Shaping a helical minibinder against the repressor NsrR

A leucine on a helix toward the target's C-terminus sits in the middle of the site, with a hydrophobic patch beside it and charged and polar residues on either flank. The target is NsrR, an HTH-type transcriptional repressor from Alphaproteobacteria, and the binder is an 86-residue miniprotein. All structures and binding outcomes here come from computation, and none has been measured.

Target sequence: MRLTTRTNLAARVLMFCATNPDRTVRTSDIAEYCNSSPNHVAHVVQQLQSKNFIETLRGRSGGLRLARSPKSISIGAVFRLFETGIPFAECFDQTTNTCPLTKSCRLRGFIQRALDAFYHELDMVTLDDLVRGNCGLQELLAMSERLTADCKTGANPDRPLASSA

Starting binder: GPLEAMKAAIAEIVANGSLEEGLALFRALRELRREVRREVRRHERHGSRRSRRIARRLRRILRFLREAIRFLRNLLLDQIMFGPNQ

A model of the two together, with the target as the first chain:
């Protein structure tokens, strides 16, 4: 099973916000770091806001941030938000478009149970599980080149690069 | 064209290498972008016709580097999120 482009973007947006909790995050930053168009970002952000996964802060230093702790954001809940209405079984029905008796197809039943189990397992995964201690992720998504102290590759804030511009 | 050739080369390096090798490439590309950006600013401050011409060529390189970095970041994010070594 492949995640839709919007589901993938939604996960990236949340991880980006979790990686930059103390910085102003704008939709243009999200578009750059998550490799998406401003229009796609706007749509995904709106959906995440509607379910209280992210919030907008008004004002000069305003921007986007997580609305809840990463520990309270279920990845299964996020995926369901963007995958509802395009179930694997519906694609099967549209593709075959065959005998009326296929409406009760046992294959569709097995596929639906597999999808339910997949999302159930993801319900146990939090955003914190994805980003906590994930130093490669933090390096890719941090708007600052400084990483957290628990990441070995980035724990040297007092060493300026004298030869860098 | 050259950008597609660079993307293909990056994709092969990522596919055949470790995550840490990909991150090393990412850091190298960001350092190169910083160096090119500094040279753009130097030539813009100079302001002569020749310096402006050089700055324009350097800005094309900068756009190329931005695209390469963005492409590499995207590949490495996919590897972290969905790769075998998560």
């Amino acid at each position: 099973m492949r995640l839709t482009t919007r589901t993938n973007l939604a996960a990236r947006v949340l991880m980006f916000c979790a990686t930059n909790p103390d910085r102003t995050v704008r939709t243009s930053d999200i578009a750059e770091y998550c490799n998406s168009s401003p229009n796609h970002v706007a749509h995904v952000v709106q959906q995440l806001q509607s379910k209280n996964f992210i919030e907008t802060l008004r004002g000069r230093s305003g921007g986007l941030r997580l609305a809840r702790s990463p520990k309270s954001i279920s990845i299964g809940a996020v995926f369901r938000l963007f995958e509802t209405g395009i179930p694997f079984a519906e694609c099967f029905d549209q593709t075959t478009n065959t005998c009326p008796l296929t409406k009760s197809c046992r294959l569709r039943g097995f596929i639906q149970r597999a999808l339910d189990a997949f999302y159930h397992e993801l319900d146990m995964v939090t955003l914190d599980d994805l980003v906590r201690g994930n130093c490669g992720l933090q390096e890719l998504l941090a708007m600052s080149e400084r990483l957290t102290a628990d990441c070995k590759t980035g724990a040297n804030p007092d060493r300026p690069l004298a030869s860098s511009a | 064209g050259p950008l597609e050739a660079m993307k293909a080369a990056i994709a092969e390096i990522v596919a055949n290498g470790s995550l840490e090798e990909g991150l090393a490439l990412f850091r190298a590309l960001r350092e190169l972008r910083r160096e090119v950006r500094r040279e753009v600013r130097r030539h813009e401050r100079h302001g002569s016709r020749r310096s402006r011409r050089i700055a324009r060529r350097l800005r094309r390189i900068l756009r190329f580097l931005r695209e390469a970095i963005r492409f590499l970041r995207n590949l490495l994010l996919d590897q972290i999120m969905f790769g075998p070594n998560q």

That leucine is Leu140. The binder meets it with Leu23 and Phe26 from its second helix, and Arg73, Leu76 and Leu77 from its third. Each round mutates the baseline, meaning the best binder so far, and is judged against it.

Round 1 tries Arg34Tyr, and my guess is that it leaves predicted binding essentially unchanged. The arginine, on the second helix, forms a salt bridge with target Glu145, whereas the tyrosine finds no lasting partner. The bridge appears dispensable, and the baseline stays.

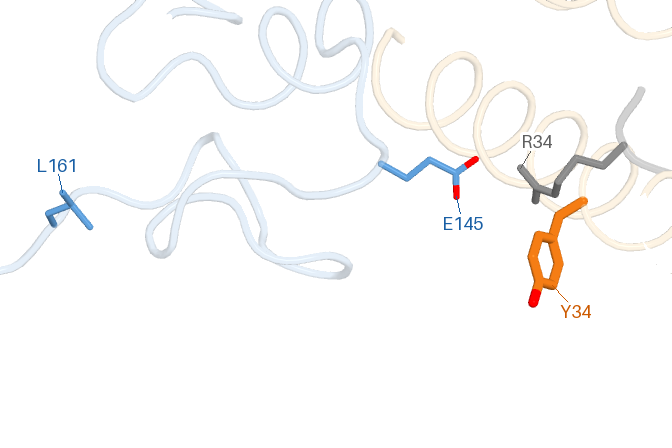
Arg34Tyr near target Glu145 and Leu161, with the old side chain gray, the new one orange and target residues blue. Each close-up shows one of several predicted models, with close polar atoms joined by dashes; a bond that most other predictions lack is treated as absent in the text.

As for Arg70His with Arg73Leu in round 2, the binder is predicted to bind far worse. Arg70 hydrogen-bonds to target Asn35 and the backbone of Ala31 and Ser36, while Arg73 lies against target Tyr33 and Leu140 and bonds to the latter's backbone. The variant has no reliable placement. Shorter side chains probably cannot make these bonds, though either mutation could be responsible.

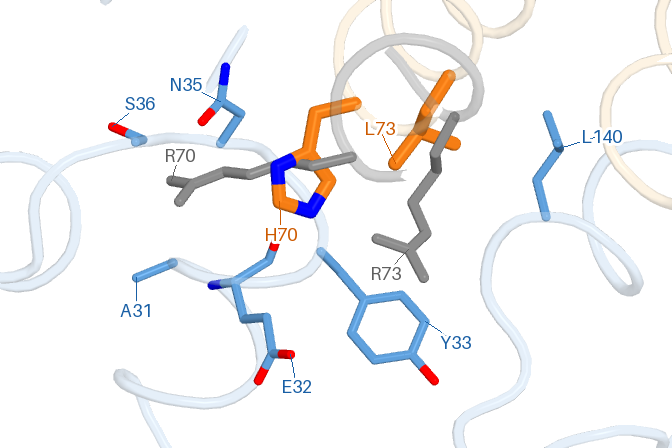
Arg70His and Arg73Leu with target Ala31, Tyr33, Asn35, Ser36 and Leu140.

In round 3, the Leu77Glu variant's modelled engagement with the target fades sharply. Leu77 nestles against target Leu140, Leu141 and Arg12, and with glutamate no dependable complex emerges. Burying a carboxylate among leucines presumably costs more than the nearby arginine can repay.

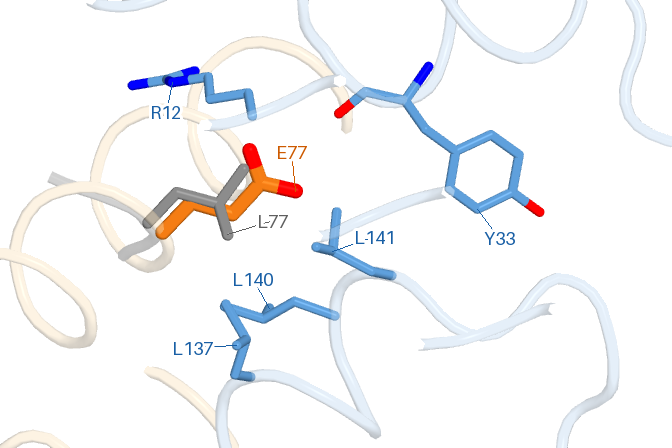
Leu77Glu, overlaid on the earlier design's pose, among target Arg12, Leu137, Leu140 and Leu141.

My guess for round 4 is that Met81Gln weakens predicted binding. The methionine rests on target Met15 and Arg12, and the variant's position is uncertain. Glutamine is similar in length but polar, which suggests that this spot favors a hydrophobic side chain.

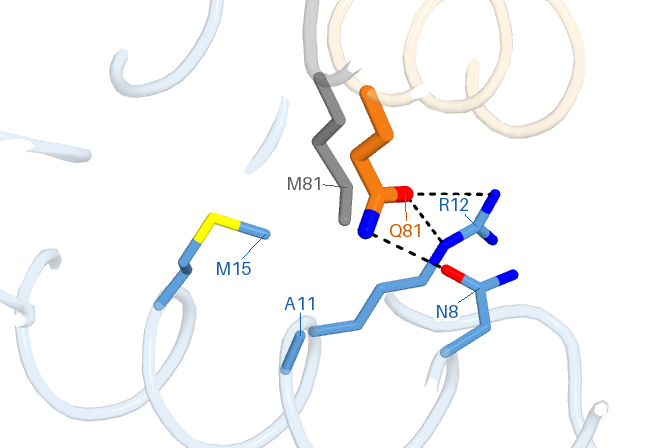
Met81Gln beside target Arg12 and Met15.

With Phe26Tyr and Arg30Tyr in round 5, the binder ends up binding better in the model. Tyr26 keeps the phenylalanine's contact with target Leu140, adds a hydrogen bond to its backbone and reaches Leu147. Tyr30 trades a salt bridge with target Glu145 for a bond to the Ser144 backbone and contact with Leu147. Binder Arg34 also loses its bridge and now lies near the like-charged target Arg146. The pair, which share the credit, enter the baseline.

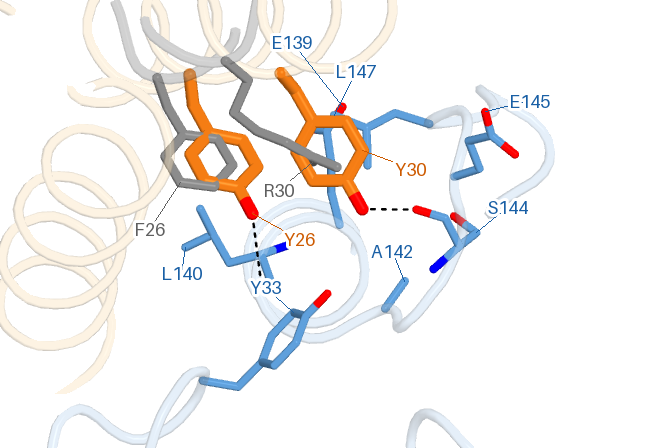
Phe26Tyr and Arg30Tyr with target Leu140, Ser144, Glu145 and Leu147.

Round 6 combines Arg34Lys, Arg73Ala and Leu77Phe, and engagement is expected to fall steeply. No trustworthy arrangement remains. Alanine cannot supply Arg73's bond to the target Leu140 backbone, and phenylalanine may crowd Leu140 and Leu141. Lysine keeps the charge near target Arg146, but the individual effects cannot be separated.

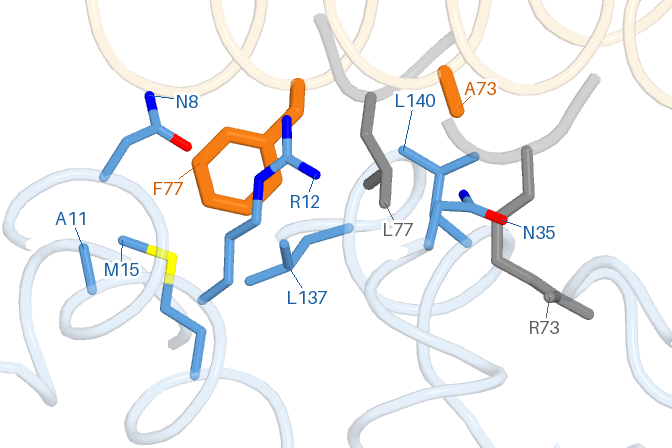
Arg73Ala and Leu77Phe near target Arg12, Met15, Leu137 and Leu140.

In round 7, I expect Arg27Asn with Phe82Met to weaken binding greatly. Arg27 pairs with target Glu139 and touches Leu147, while Phe82 leans on target Leu3 and Asn8. The variant cannot be placed with confidence, perhaps for want of the charge, the ring or both.

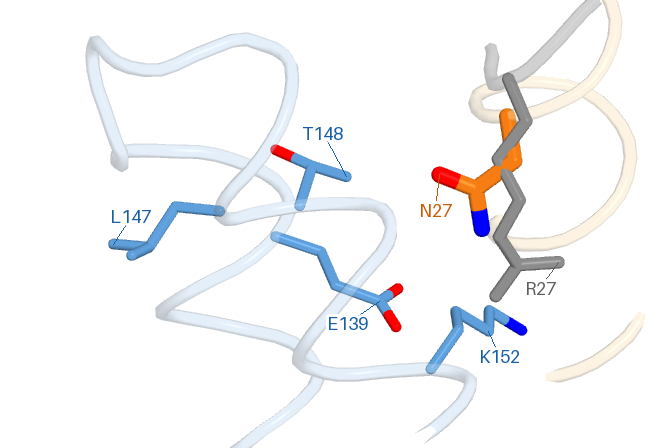
Arg27Asn near target Glu139 and Leu147.

As for Arg70Lys in round 8, predicted binding is worse. Arginine hydrogen-bonds to target Asn35 and the Ala31 backbone, whereas lysine merely lies against Glu32, and binder Tyr26 loses its backbone bond too. Since the charge is preserved, the guanidinium group's reach and multiple donors seem to be what matters.

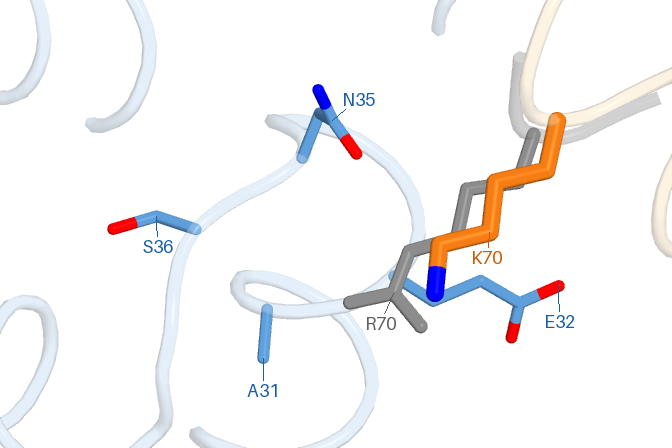
Arg70Lys beside target Ala31, Glu32, Asn35 and Ser36.

Round 9 returns to Arg34Tyr, and modelled engagement intensifies. Both side chains lie against target Glu145 and Arg146, but tyrosine brings no positive charge to Arg146, and binder Arg37 gains a salt bridge with Glu145. The mutation is kept. Context probably explains the contrast with round 1, where it removed a salt bridge instead of a repulsion.

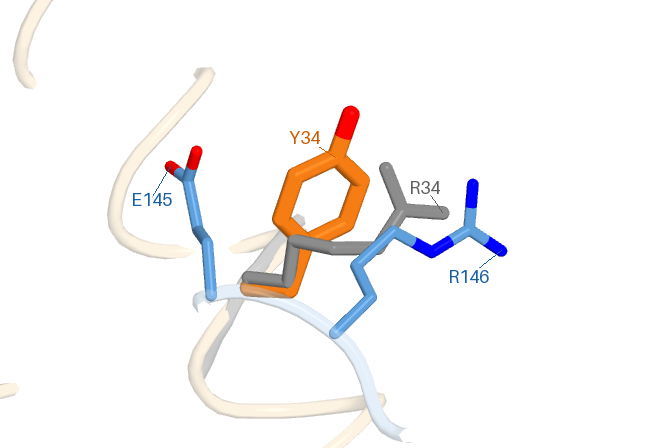
Arg34Tyr against target Glu145 and Arg146.

My guess is that Tyr30Arg, Arg33Gln and Asp78Asn together strengthen predicted binding in round 10. The restored Arg30 keeps the tyrosine's bond to the target Ser144 backbone and its contact with Leu147, though not those with Tyr33 and Arg146. Gln33 gives up a marginal contact, and Asn78 hydrogen-bonds to target Arg12 in place of a salt bridge. Binder Arg66 gains a bridge to target Glu32 as Arg37 loses its own. All three mutations are carried forward, with no clear single cause.

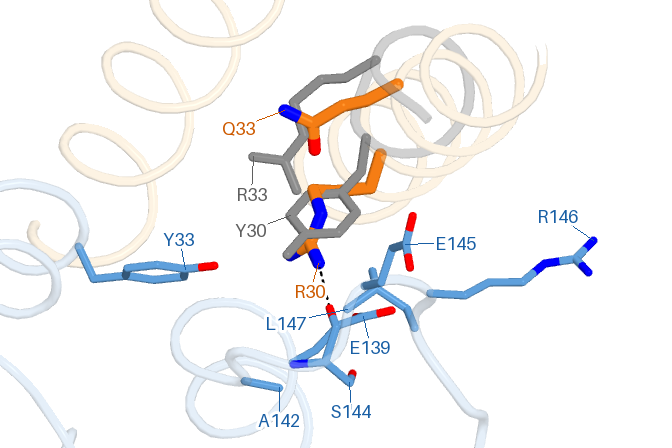
Tyr30Arg and Arg33Gln near target Tyr33, Ser144, Glu145, Arg146 and Leu147.

With Val36Ala in round 11, the binder is predicted to bind about as well as before. Neither side chain at this second-helix position holds on to the target, and the baseline stands.

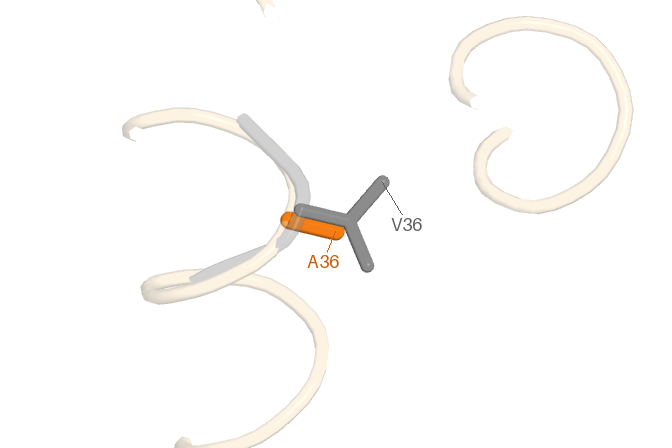
Val36Ala, with no target residue close enough to draw.

In round 12, the Arg73His and Leu77Tyr variant's computed engagement drops drastically, leaving no credible complex. Histidine probably falls short of the target Leu140 backbone, and tyrosine brings bulk and a hydroxyl to Leu140 and Leu141. Either could account for the loss.

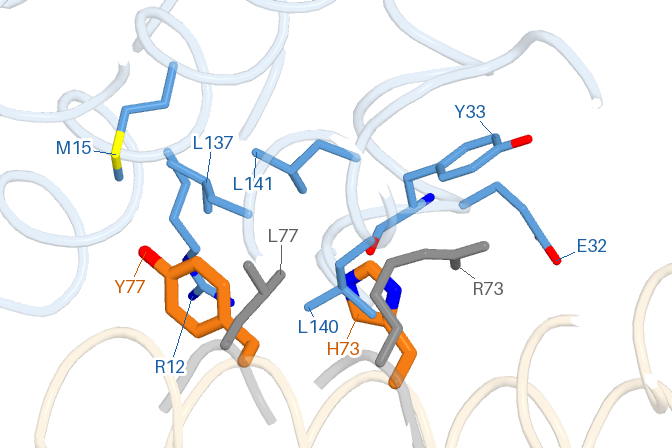
Arg73His and Leu77Tyr among target Tyr33, Leu137, Leu140 and Leu141.

Round 13 brings Ala9Tyr, Glu35Leu, Ala68Val and Gln79Trp, which I expect to strengthen binding. The mutations span all three helices. Binder Glu35 only grazes target Arg146, and none of the new side chains makes a persistent contact, so the interface does not explain the gain. All four join the baseline.

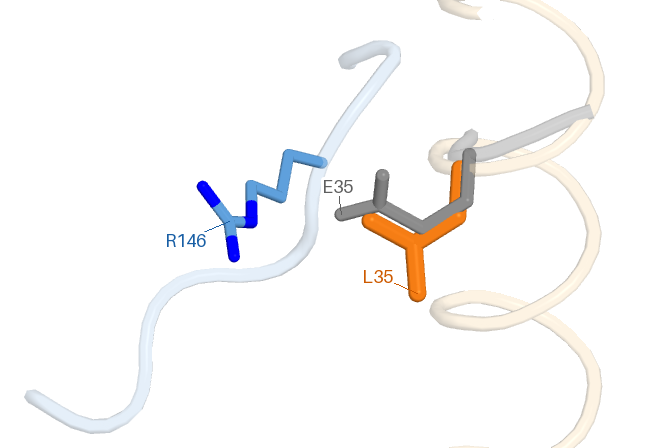
Glu35Leu near target Arg146.

As for Glu12Ser, Leu32Ala and His46Arg in round 14, predicted binding stays about the same. These positions on the binder's first two helices have no stable contact before or after, and the mutations are not retained.

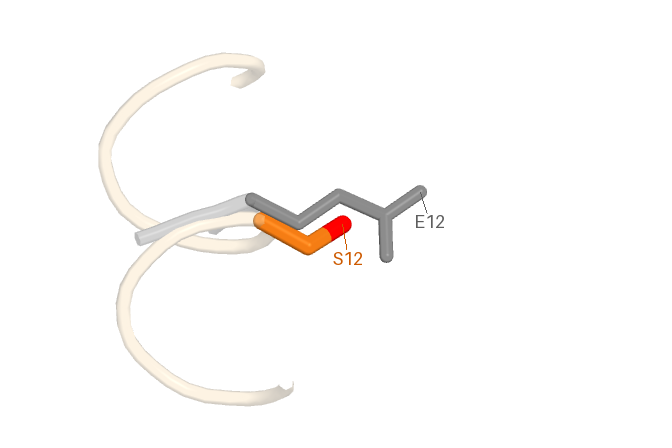
Glu12Ser, with no target residue within drawing range.

In round 15, the Arg38Gln variant's modelled engagement remains steady. The arginine has no regular partner and the glutamine just brushes target Glu145, apparently too lightly to matter. The baseline is unchanged.

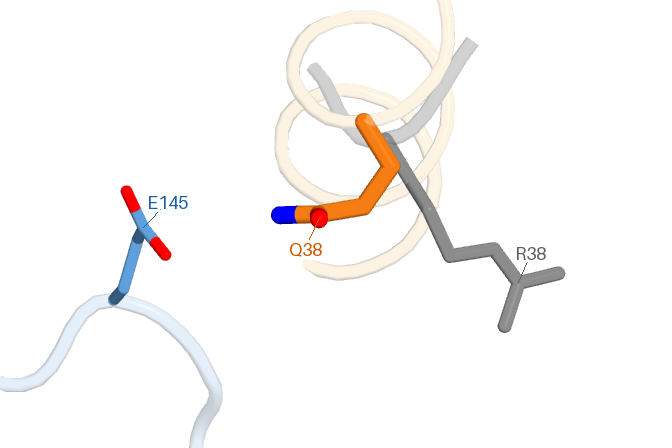
Arg38Gln near target Glu145.

My guess for round 16 is that Tyr26His, Arg30Lys and Tyr34His weaken predicted binding severely. His26 still touches target Leu140 but loses the backbone bond and Leu147. Lys30 lets go of target Ser144 and Leu147, and His34 of Glu145 and Arg146. Salt bridges from binder Glu31 and Arg41 also vanish. Together, the smaller side chains seem to release this target loop.

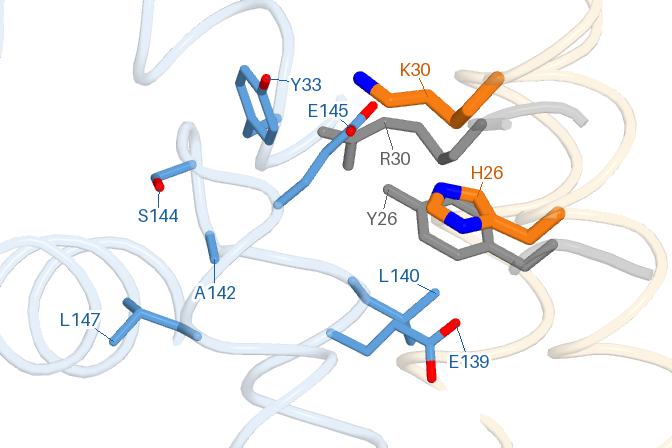
Tyr26His and Arg30Lys with target Tyr33, Leu140, Ser144 and Leu147.

With Arg30Val, Arg41Lys and Arg70Lys in round 17, the binder ends up binding worse in the model. Val30 keeps target Leu147 but cannot bond to the Ser144 backbone, Lys41 loses the bridge to target Glu145, and Lys70 again exchanges its hydrogen bonds for contact with target Glu32. Round 8 suggests that Arg70Lys alone could suffice.

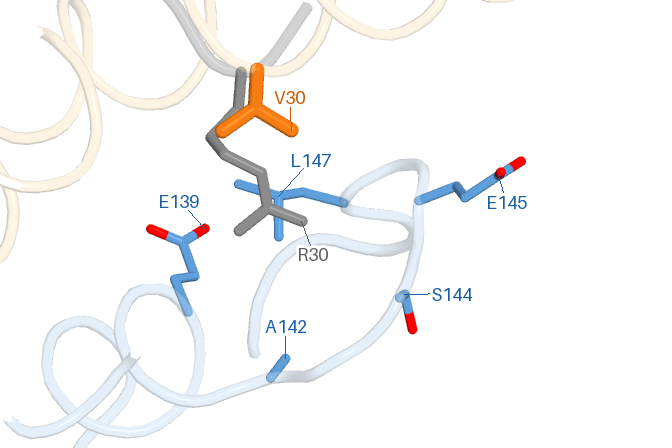
Arg30Val near target Ser144, Glu145 and Leu147.

The best design is therefore that of round 13, predicted to bind far better than the start and with a confidently modelled interface. It carries Ala9Tyr, Phe26Tyr, Arg33Gln, Arg34Tyr, Glu35Leu, Ala68Val, Asp78Asn and Gln79Trp.

Final binder: GPLEAMKAYIAEIVANGSLEEGLALYRALRELQYLVRREVRRHERHGSRRSRRIARRLRRILRFLREVIRFLRNLLLNWIMFGPNQ

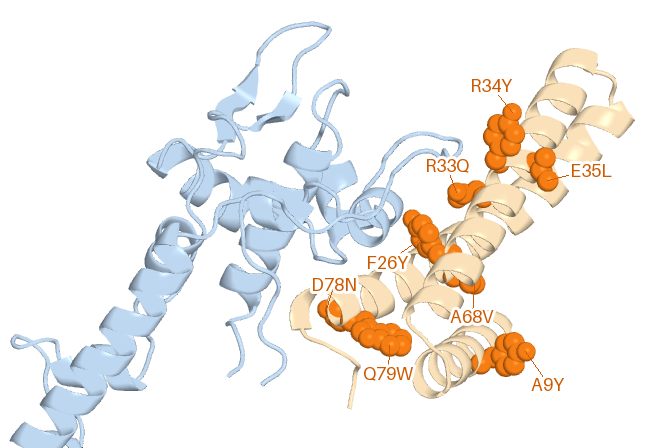
The final complex, target pale blue and binder pale orange, with side chains that differ from the start as orange spheres.

The predictions favor a hydrophobic center, with binder Leu23, Leu76, Leu77, Ile80 and Met81 covering target Leu137, Leu140, Leu141 and Met15. Glutamate at 77 and glutamine at 81 are disfavored, and aromatics at 77 appear only in combinations that fare badly. Around this center they favor long side chains that hydrogen-bond to the target's backbone: Arg70 to Ala31, Tyr26 and Arg73 to Leu140, and arginine or tyrosine at 30 to Ser144. Of these, only Arg70 is tested alone, and lysine does not replace it.

At the rim, the modelled interface pairs binder Arg27 with target Glu139, Arg41 with Glu145, Glu31 with Arg146 and Arg66 with Glu32, while binder Asn74 and Asn78 bond to target Arg12. Once the binder lies close to target Arg146, the predictions favor tyrosine over a positive charge at 34. Above all, they argue against adding polarity to the center or shortening the side chains that reach the target's backbone.